The target is a putative integron gene cassette protein from bacteria.

Target sequence: MKKITKFILFASALLVIKSSLASGYVGRYCDLEGASTDNGESVSGECYMYSNEYGELEGAYTDSGQSVSGECHRYSSNYAELEGAETENGESVSGECYFY

Starting binder sequence: PNERERERIREIIDILRDIIAILLNIKQTLEEMIQYGESLLAEDDDDDDEDDIKLLTTIVIILKKIHKIVVEMMEKSKRIKRKLFKKLHQ

Folding the sequences together gives this model.
Amino acid sequence: MKKITKFILFASALLVIKSSLASGYVGRYCDLEGASTDNGESVSGECYMYSNEYGELEGAYTDSGQSVSGECHRYSSNYAELEGAETENGESVSGECYFY
Amino acid sequence: PNERERERIREIIDILRDIIAILLNIKQTLEEMIQYGESLLAEDDDDDDEDDIKLLTTIVIILKKIHKIVVEMMEKSKRIKRKLFKKLHQ
């Protein structure tokens, strides 16, 4: 079978599979738990999910009022981790995000 | 902002969320197609046809260009959404 034929069959199957999969986490939020800056300042907020696995911080702020931006990656049915989360000043933010 | 303005900002944010989710789906689909296309091109097959390889290579190149545009659109959309959230918290 020619390589182009294999590619077309794969692409077609992929599109069918993606159109039939349920998006159980799209539009869900997880809540930040124990999230803090490197200096120990608390961070509160939520992560909004764009897919079953990927989301973005929304309304996330430090206690002092600095906004926090970053991504969330879901690893289990109830849990996501922050990735690349930083304050406006570039201070790193770590923590976990839970779906309830 | 007044309550009418806040409501409009929330509506725009909802639209941006939908756009970003669609772009992410497209991005991930392109990544899977590119990865498979490259794996096929890496196979050393005695039956390989020069025209077949050239066509698949061209398709993979085009998919990579589209992927870059989609990533750029996602980044811009996320930036706009973050700016609108900051307005809601003023």
């Amino acid at each position: 079978m020619k390589k182009i034929t294999k590619f077309i069959l794969f692409a077609s199957a992929l599109l069918v599979i993606k159109s039939s999969l349920a998006s159980g986490y799209v539009g869900r939020y997880c809540d930040l738990e124990g999230a803090s800056t490197d200096n120990g300042e608390s961070v509160s907020g939520e992560c909004y999910m764009y897919s079953n696995e990927y989301g973005e911080l929304e309304g996330a702020y430090t206690d002092s009022g600095q906004s926090v931006s970053g991504e969330c990656h879901r690893y289990s049915s109830n849990y996501a981790e922050l990735e690349g989360a930083e304050t406006e000043n570039g201070e790193s933010v770590s923590g976990e995000c839970y779906f309830y | 902002p007044n309550e009418r303005e806040r409501e409009r900002i929330r509506e725009i944010i909802d639209i941006l969320r939908d756009i970003i989710a669609i772009l992410l789906n497209i991005k991930q689909t392109l990544e899977e197609m590119i990865q498979y296309g490259e794996s096929l091109l890496a196979e050393d097959d005695d039956d390989d046809d020069e025209d077949d390889i050239k066509l698949l290579t061209t398709i993979v190149i085009i998919l990579k260009k589209i992927h870059k545009i989609v990533v750029e659109m996602m980044e811009k959309s996320k930036r706009i959404k973050r700016k609108l959230f900051k307005k809601l918290h003023q």

All structures and binding effects here are computed predictions, and experiments might show something different.

Q: In the binder's first helix, Leu24 lies against target Tyr50 and Tyr54. What does Leu24Tyr do?

A: Predicted affinity is higher, so this variant becomes the parent, the best design so far and the base for further mutations. Tyr24 leaves Tyr50 but touches target Ser51, Glu53 and Tyr54, hydrogen-bonding to Glu53, while binder Met74 gains contact with Tyr54. A larger aromatic side chain probably covers this patch better.

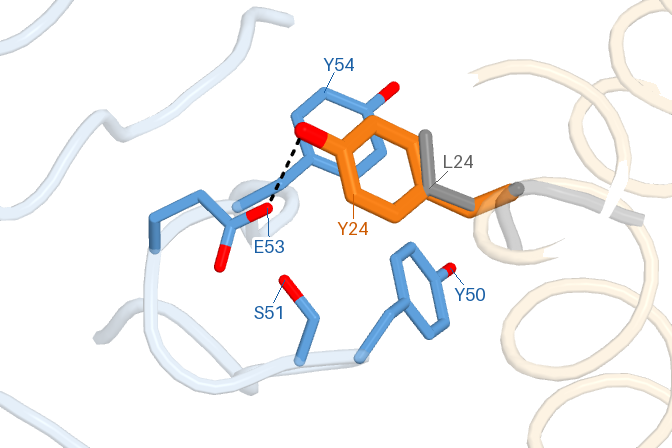
Leu24Tyr near target Tyr50, Ser51, Glu53 and Tyr54, with the old side chain gray, the new one orange and target residues blue. Here and below, any dashes link polar atoms that lie close in one sampled model; the text follows the consensus of the predictions, so the two can differ.

Q: Binder Asp52 hydrogen-bonds to the backbone of target Lys3 and Ile4, Leu55 touches Ile4, and Phe85 touches target Glu58. How does Tyr24Asp/Asp52Leu/Leu55Ala/Phe85Trp fare?

A: Computed binding goes down sharply. Asp24 keeps only Tyr54, Leu52 cannot make the backbone bonds, Ala55 hardly reaches Ile4, and Trp85 shifts to target Gly59. Any of these could contribute.

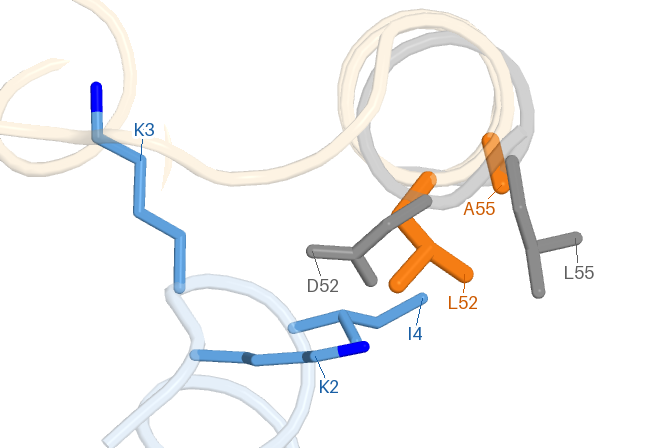
Asp52Leu and Leu55Ala beside target Lys2, Lys3 and Ile4.

Q: Lys76, in the binder's second helix, has no lasting target contact. Does Lys76Glu matter?

A: Predicted affinity is about the same, and the parent stays. Glu76 also makes no steady contact, which probably explains why the charge reversal is tolerated.

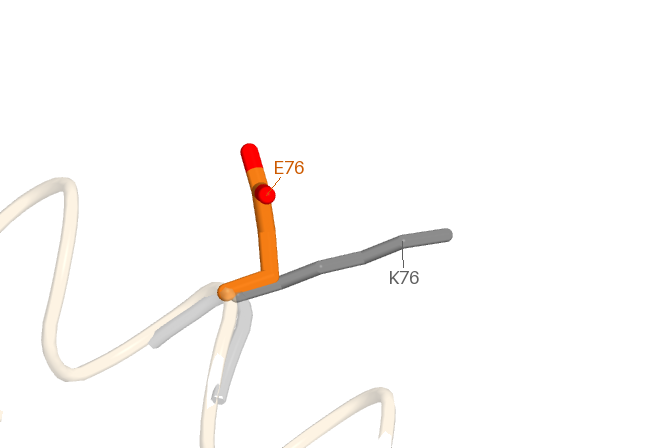
Lys76Glu, with no target residue near enough to draw.

Q: Binder Arg17 forms a salt bridge with target Glu58, hydrogen-bonds to Tyr29 and rests against Tyr48 and Tyr50. What follows from Arg17Ile?

A: The variant ranks far lower. Ile17 loses all those partners and touches target Asn78 instead, and binder Ala21 loses Tyr50, suggesting a shifted pose. A short, uncharged side chain apparently cannot replace arginine among these tyrosines and the acid.

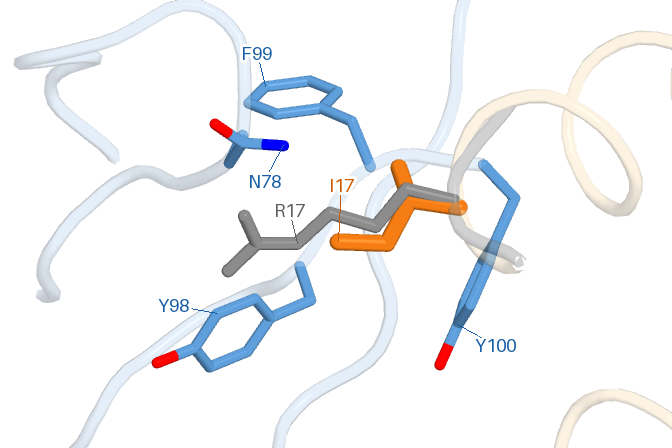
Arg17Ile, with the old binder laid onto the new pose, near target Asn78, Tyr98, Phe99 and Tyr100.

Q: Binder Met33 meets Phe7, Ala11, Leu14 and Leu15 on the target's helix. Loop residue Glu43 makes a backbone hydrogen bond to target Lys3, Lys54 has no steady partner, and Phe85 touches Glu58. What about Met33Phe/Glu43Gln/Lys54Arg/Phe85Leu?

A: Computed binding goes up, and all four mutations pass into the new parent. Phe33 keeps methionine's partners and adds target Phe10, while the other positions keep their contact patterns. Fuller coverage of the hydrophobic helix face is a plausible reason, though no mutation is tested alone.

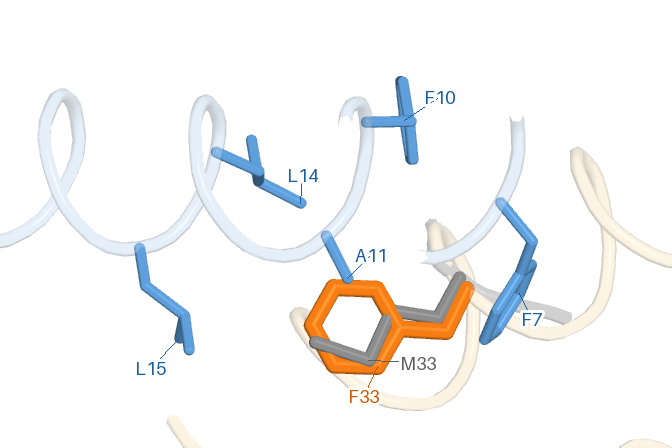
Met33Phe against target Phe7, Phe10, Ala11, Leu14 and Leu15.

Q: Binder Leu40 nestles against target Lys3, Lys6 and Phe7, with a backbone hydrogen bond to Lys3. What is the effect of Leu40His?

A: It is expected to hurt. His40 keeps the backbone bond but loses the packing, although binder Tyr36 picks up Lys6. The polar ring probably suits Phe7 and the lysines' hydrocarbon stems less well.

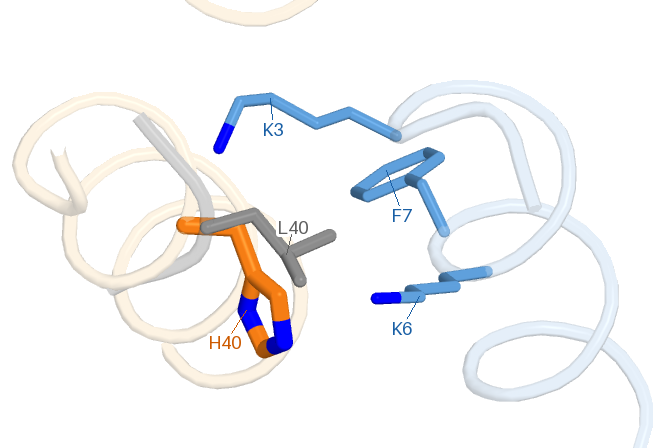
Leu40His beside target Lys3, Lys6 and Phe7.

Q: Ile12, in the binder's first helix, has no regular partner on the target. How does Ile12Thr compare?

A: It ranks level with the parent and is not kept. Thr12 likewise stays out of the interface, so its polarity seems to matter little.

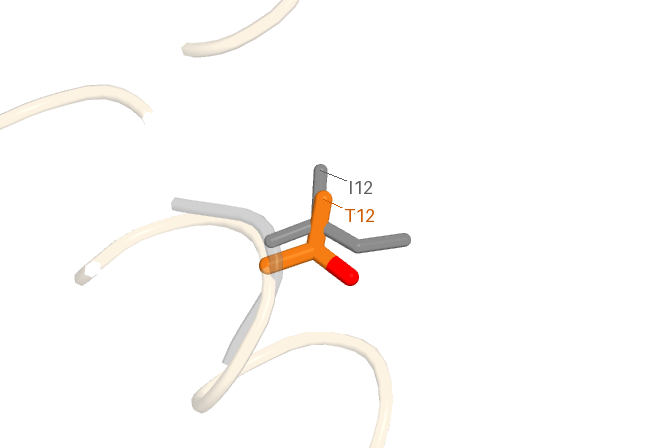
Ile12Thr, with no target residue close enough to show.

Q: In the current parent, Tyr24 touches target Ser51 and Tyr54. What happens with Tyr24Trp?

A: Predicted affinity holds steady, and tyrosine stays. Trp24 lies against Tyr54 and hydrogen-bonds to Ser51, so either large, polar aromatic appears to fit.

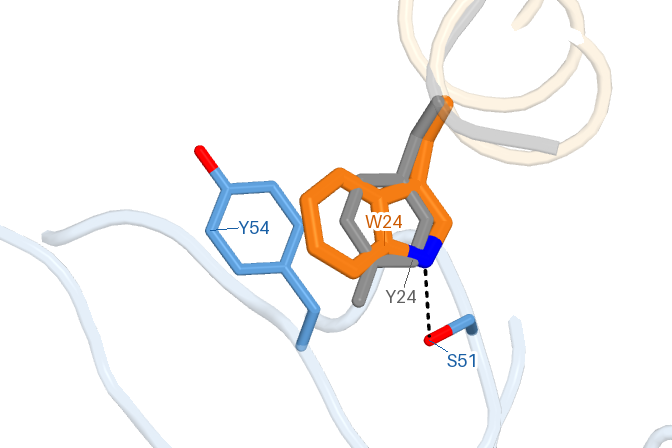
Tyr24Trp next to target Ser51 and Tyr54.

Q: Binder Tyr36 leans on target Phe7 and Phe10. What does Tyr36Gln change?

A: Computed binding hardly moves, so the parent remains. Gln36 keeps only Phe10 and binder Leu40 loses its packing with Lys3, but binder Asp45 gains a salt bridge to target Lys6, perhaps offsetting the losses.

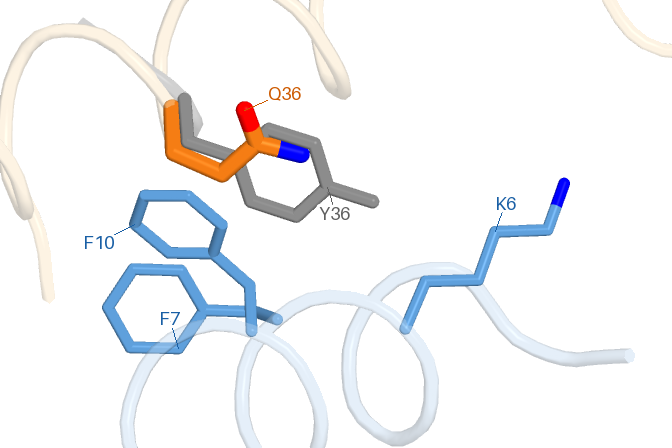
Tyr36Gln near target Lys6, Phe7 and Phe10.

Q: The parent's Arg17 engages target Tyr29, Tyr48 and Glu58. How does Arg17Lys fare?

A: Predicted affinity is lower. Lys17 keeps these interactions and also touches Tyr50, but binder Lys81 loses its contact and salt bridge with Glu58. Arginine's broad, flat tip may let both binder residues share that acid more easily.

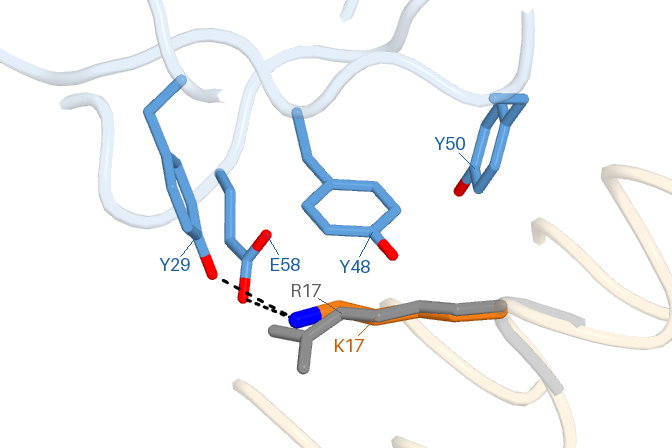
Arg17Lys among target Tyr29, Tyr48, Tyr50 and Glu58.

Q: Binder Ala21 touches target Tyr50, Tyr36 meets Phe7 and Phe10, and Leu85 meets Glu58. Binder Lys81 hydrogen-bonds to Tyr50 and pairs with target Glu56 and Glu58. What comes of Ala21Asp/Tyr36Leu/Lys81Leu/Leu85Gln?

A: Computed binding goes down steeply. Leu36 keeps both phenylalanines and adds target Ala11, and Gln85 hydrogen-bonds to Glu58, but Asp21 and Leu81 only graze the target. Removing a positive charge and adding a negative one near an acidic surface may be responsible, though the effects cannot be separated.

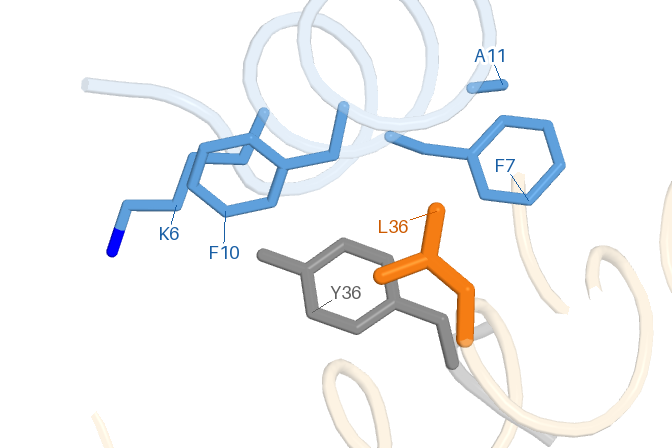
Tyr36Leu near target Lys6, Phe7, Phe10 and Ala11.

Q: Binder Phe33 covers the target's hydrophobic helix face, and Gly37 just brushes Phe7. Binder Arg82 and Lys86 form salt bridges with target Glu56 and Glu88, respectively. Where does Phe33His/Gly37Lys/Arg82Leu/Lys86Glu rank?

A: Far lower than the parent. The binder has no reliably predicted placement, so new contacts cannot be read. Polar groups facing the hydrophobic helix and the removal of salt-bridging charges are both possible causes.

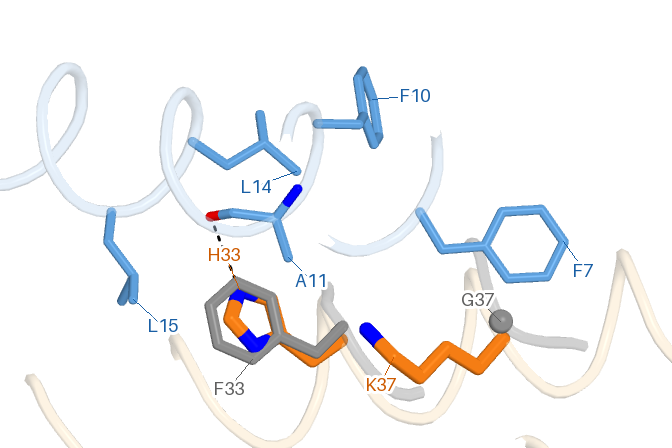
Phe33His and Gly37Lys with target Phe7, Phe10, Ala11, Leu14 and Leu15.

Q: Binder Tyr24 meets target Ser51 and Tyr54, Leu63 skims Phe7, and Lys81 and Arg82 both pair with Glu56. What does Tyr24Phe/Leu63Ile/Lys81Leu/Arg82Tyr do?

A: It is expected to hurt considerably. Phe24 keeps its partners, Ile63 settles against Phe7 and Tyr82 hydrogen-bonds to Glu56, but Leu81 scarcely reaches the target. Binder Lys78 moves its salt bridge from target Glu71 to Glu56. Again, lost positive charge is a likely but unisolated cause.

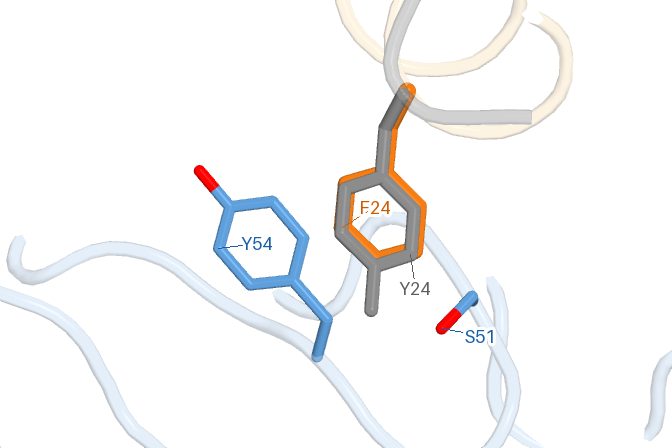
Tyr24Phe beside target Ser51 and Tyr54.

Q: Binder Lys78 hydrogen-bonds to target Tyr54, touches Glu56 and pairs with Glu71. What if it changes while Tyr24, Phe33 and Gln43 revert, in Tyr24Leu/Phe33Met/Gln43Glu/Lys78Met?

A: Predicted affinity is lower. Leu24 trades target Ser51 for Tyr50, Met33 gives up Phe10, Glu43 keeps the backbone bond, and Met78 retains only Glu56. This fits the earlier advantage of Tyr24, but the other losses may contribute.

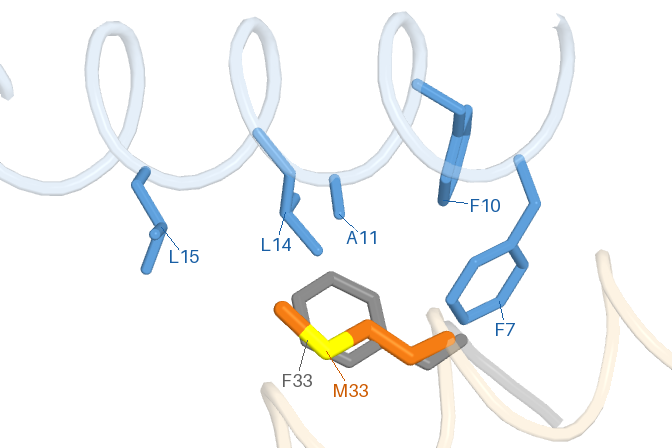
Phe33Met against target Phe7, Phe10, Ala11, Leu14 and Leu15.

Q: Binder Ile20 touches target Tyr50, Tyr24 touches Ser51 and Tyr54, and Leu40 and, faintly, Leu63 meet Phe7. How does Ile20Leu/Tyr24Phe/Leu40Val/Leu63Arg compare?

A: The variant ranks much lower. Leu20 and Phe24 keep their partners, and Arg63 remains marginal. Val40 keeps its packing but loses the backbone bond to target Lys3, while binder Phe33 and Tyr36 both lose Phe7. Despite some new contacts nearby, the fit along the target helix seems disturbed, with no single mutation clearly responsible.

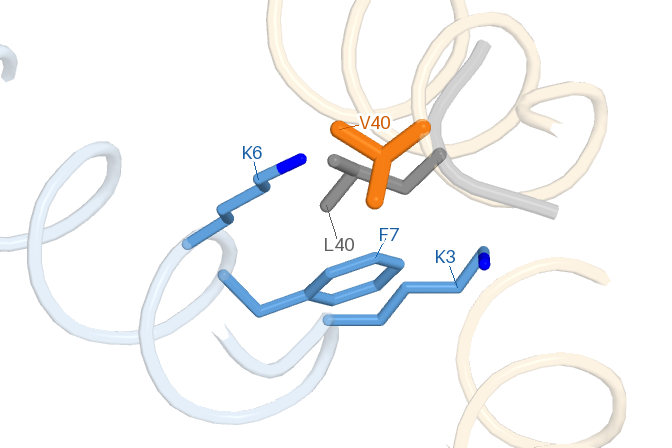
Leu40Val near target Lys3, Lys6 and Phe7.

Q: Binder Ile20 rests against target Tyr50. What is the effect of Ile20Met?

A: Computed binding goes down. Met20 still touches Tyr50 and binder Arg82 gains target Ser69, but binder Met74 and Lys78 lose their contacts with Tyr54. Isoleucine's compact, branched shape may seat the neighboring helix better.

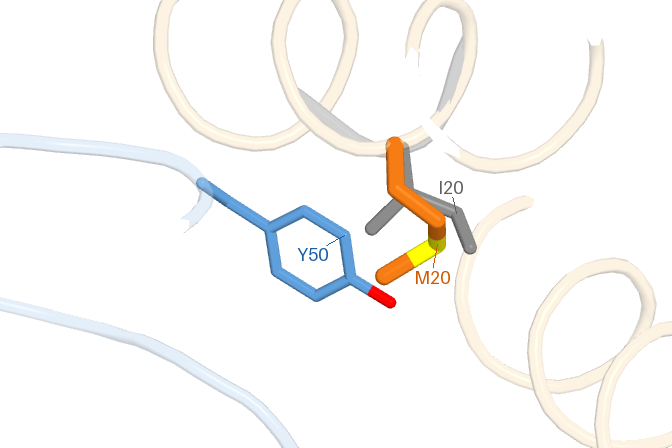
Ile20Met beside target Tyr50.

Q: Binder Glu32 touches target Leu14 and forms a salt bridge with Lys18. What happens with Glu32Ile?

A: Predicted affinity is essentially unchanged, and the parent stays. Ile32 touches Phe10 and Leu14, and binder Asn25 now hydrogen-bonds to Lys18. These gains may balance the lost bridge and some lost packing at binder Thr29 and Leu40.

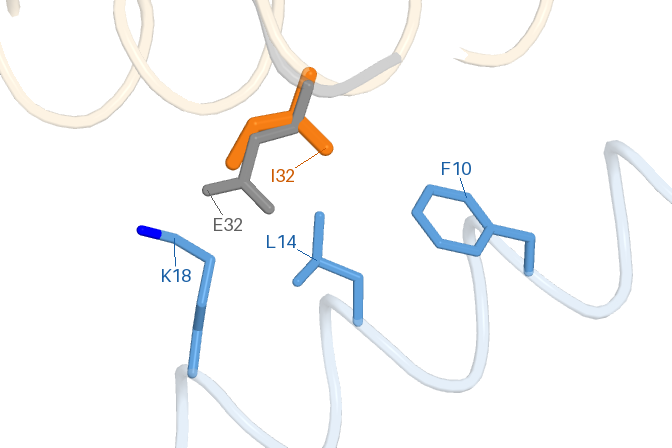
Glu32Ile near target Phe10, Leu14 and Lys18.

Q: At the same position, facing target Leu14 and Lys18, how does Glu32Asp fare?

A: It ranks alongside the parent and is not adopted. Asp32 preserves both the Leu14 contact and the salt bridge, so the shorter acid seems to reach far enough.

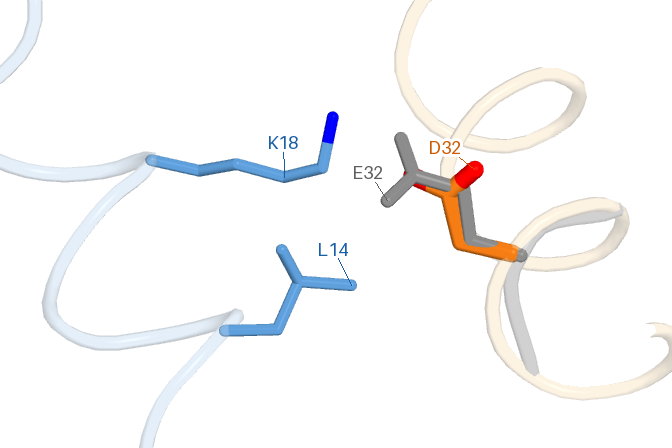
Glu32Asp with target Leu14 and Lys18.

Q: Binder Gln43 makes a backbone hydrogen bond to target Lys3. What does Gln43Phe do?

A: Computed binding stays about where it was, and glutamine remains. Phe43 makes the same bond, presumably because it depends little on the side chain.

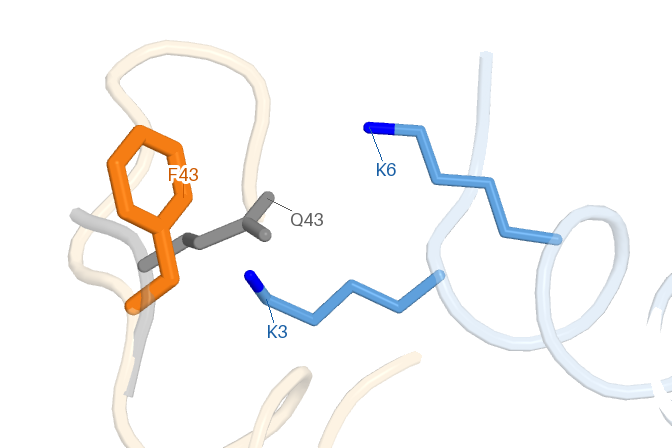
Gln43Phe near target Lys3 and Lys6.

The best design overall carries Leu24Tyr/Met33Phe/Glu43Gln/Lys54Arg/Phe85Leu. Its interface is confidently modelled, and its predicted affinity is higher than that of the starting binder.

Final binder sequence: PNERERERIREIIDILRDIIAILYNIKQTLEEFIQYGESLLAQDDDDDDEDDIRLLTTIVIILKKIHKIVVEMMEKSKRIKRKLLKKLHQ

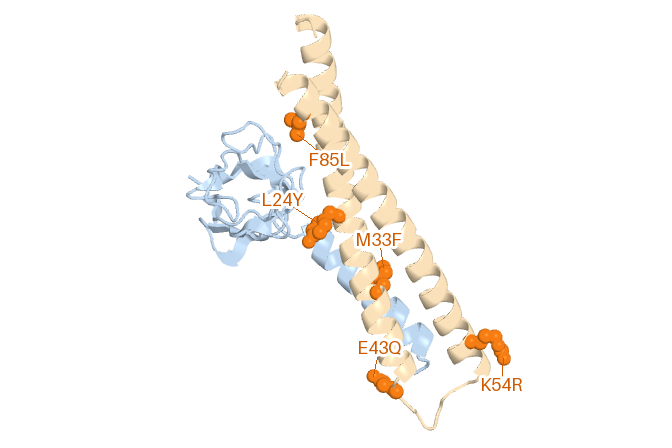
The final complex, with the target pale blue, the binder pale orange and side chains that differ from the start as orange spheres.

The predictions favor a binder that serves two different surfaces. Along the target helix from Lys3 to Leu15, they favor hydrophobic side chains: leucine over histidine at binder position 40, and probably phenylalanine at 33. Binder Asp52 caps the target backbone at Lys3 and Ile4, though its value is not tested alone.

On the surface rich in tyrosine and glutamate, they favor arginine at binder position 17, isoleucine at 20, and tyrosine or tryptophan at 24. Binder Lys78, Lys81, Arg82 and Lys86 pair with target glutamates and look worth keeping, although they are changed only in combinations.

Binder positions 12, 32, 36, 43 and 76 tolerate the single mutations tried. The predictions argue against replacing Arg17, even with lysine, putting methionine at 20 or histidine at 40, and, more tentatively, removing positive charge opposite the target's acids.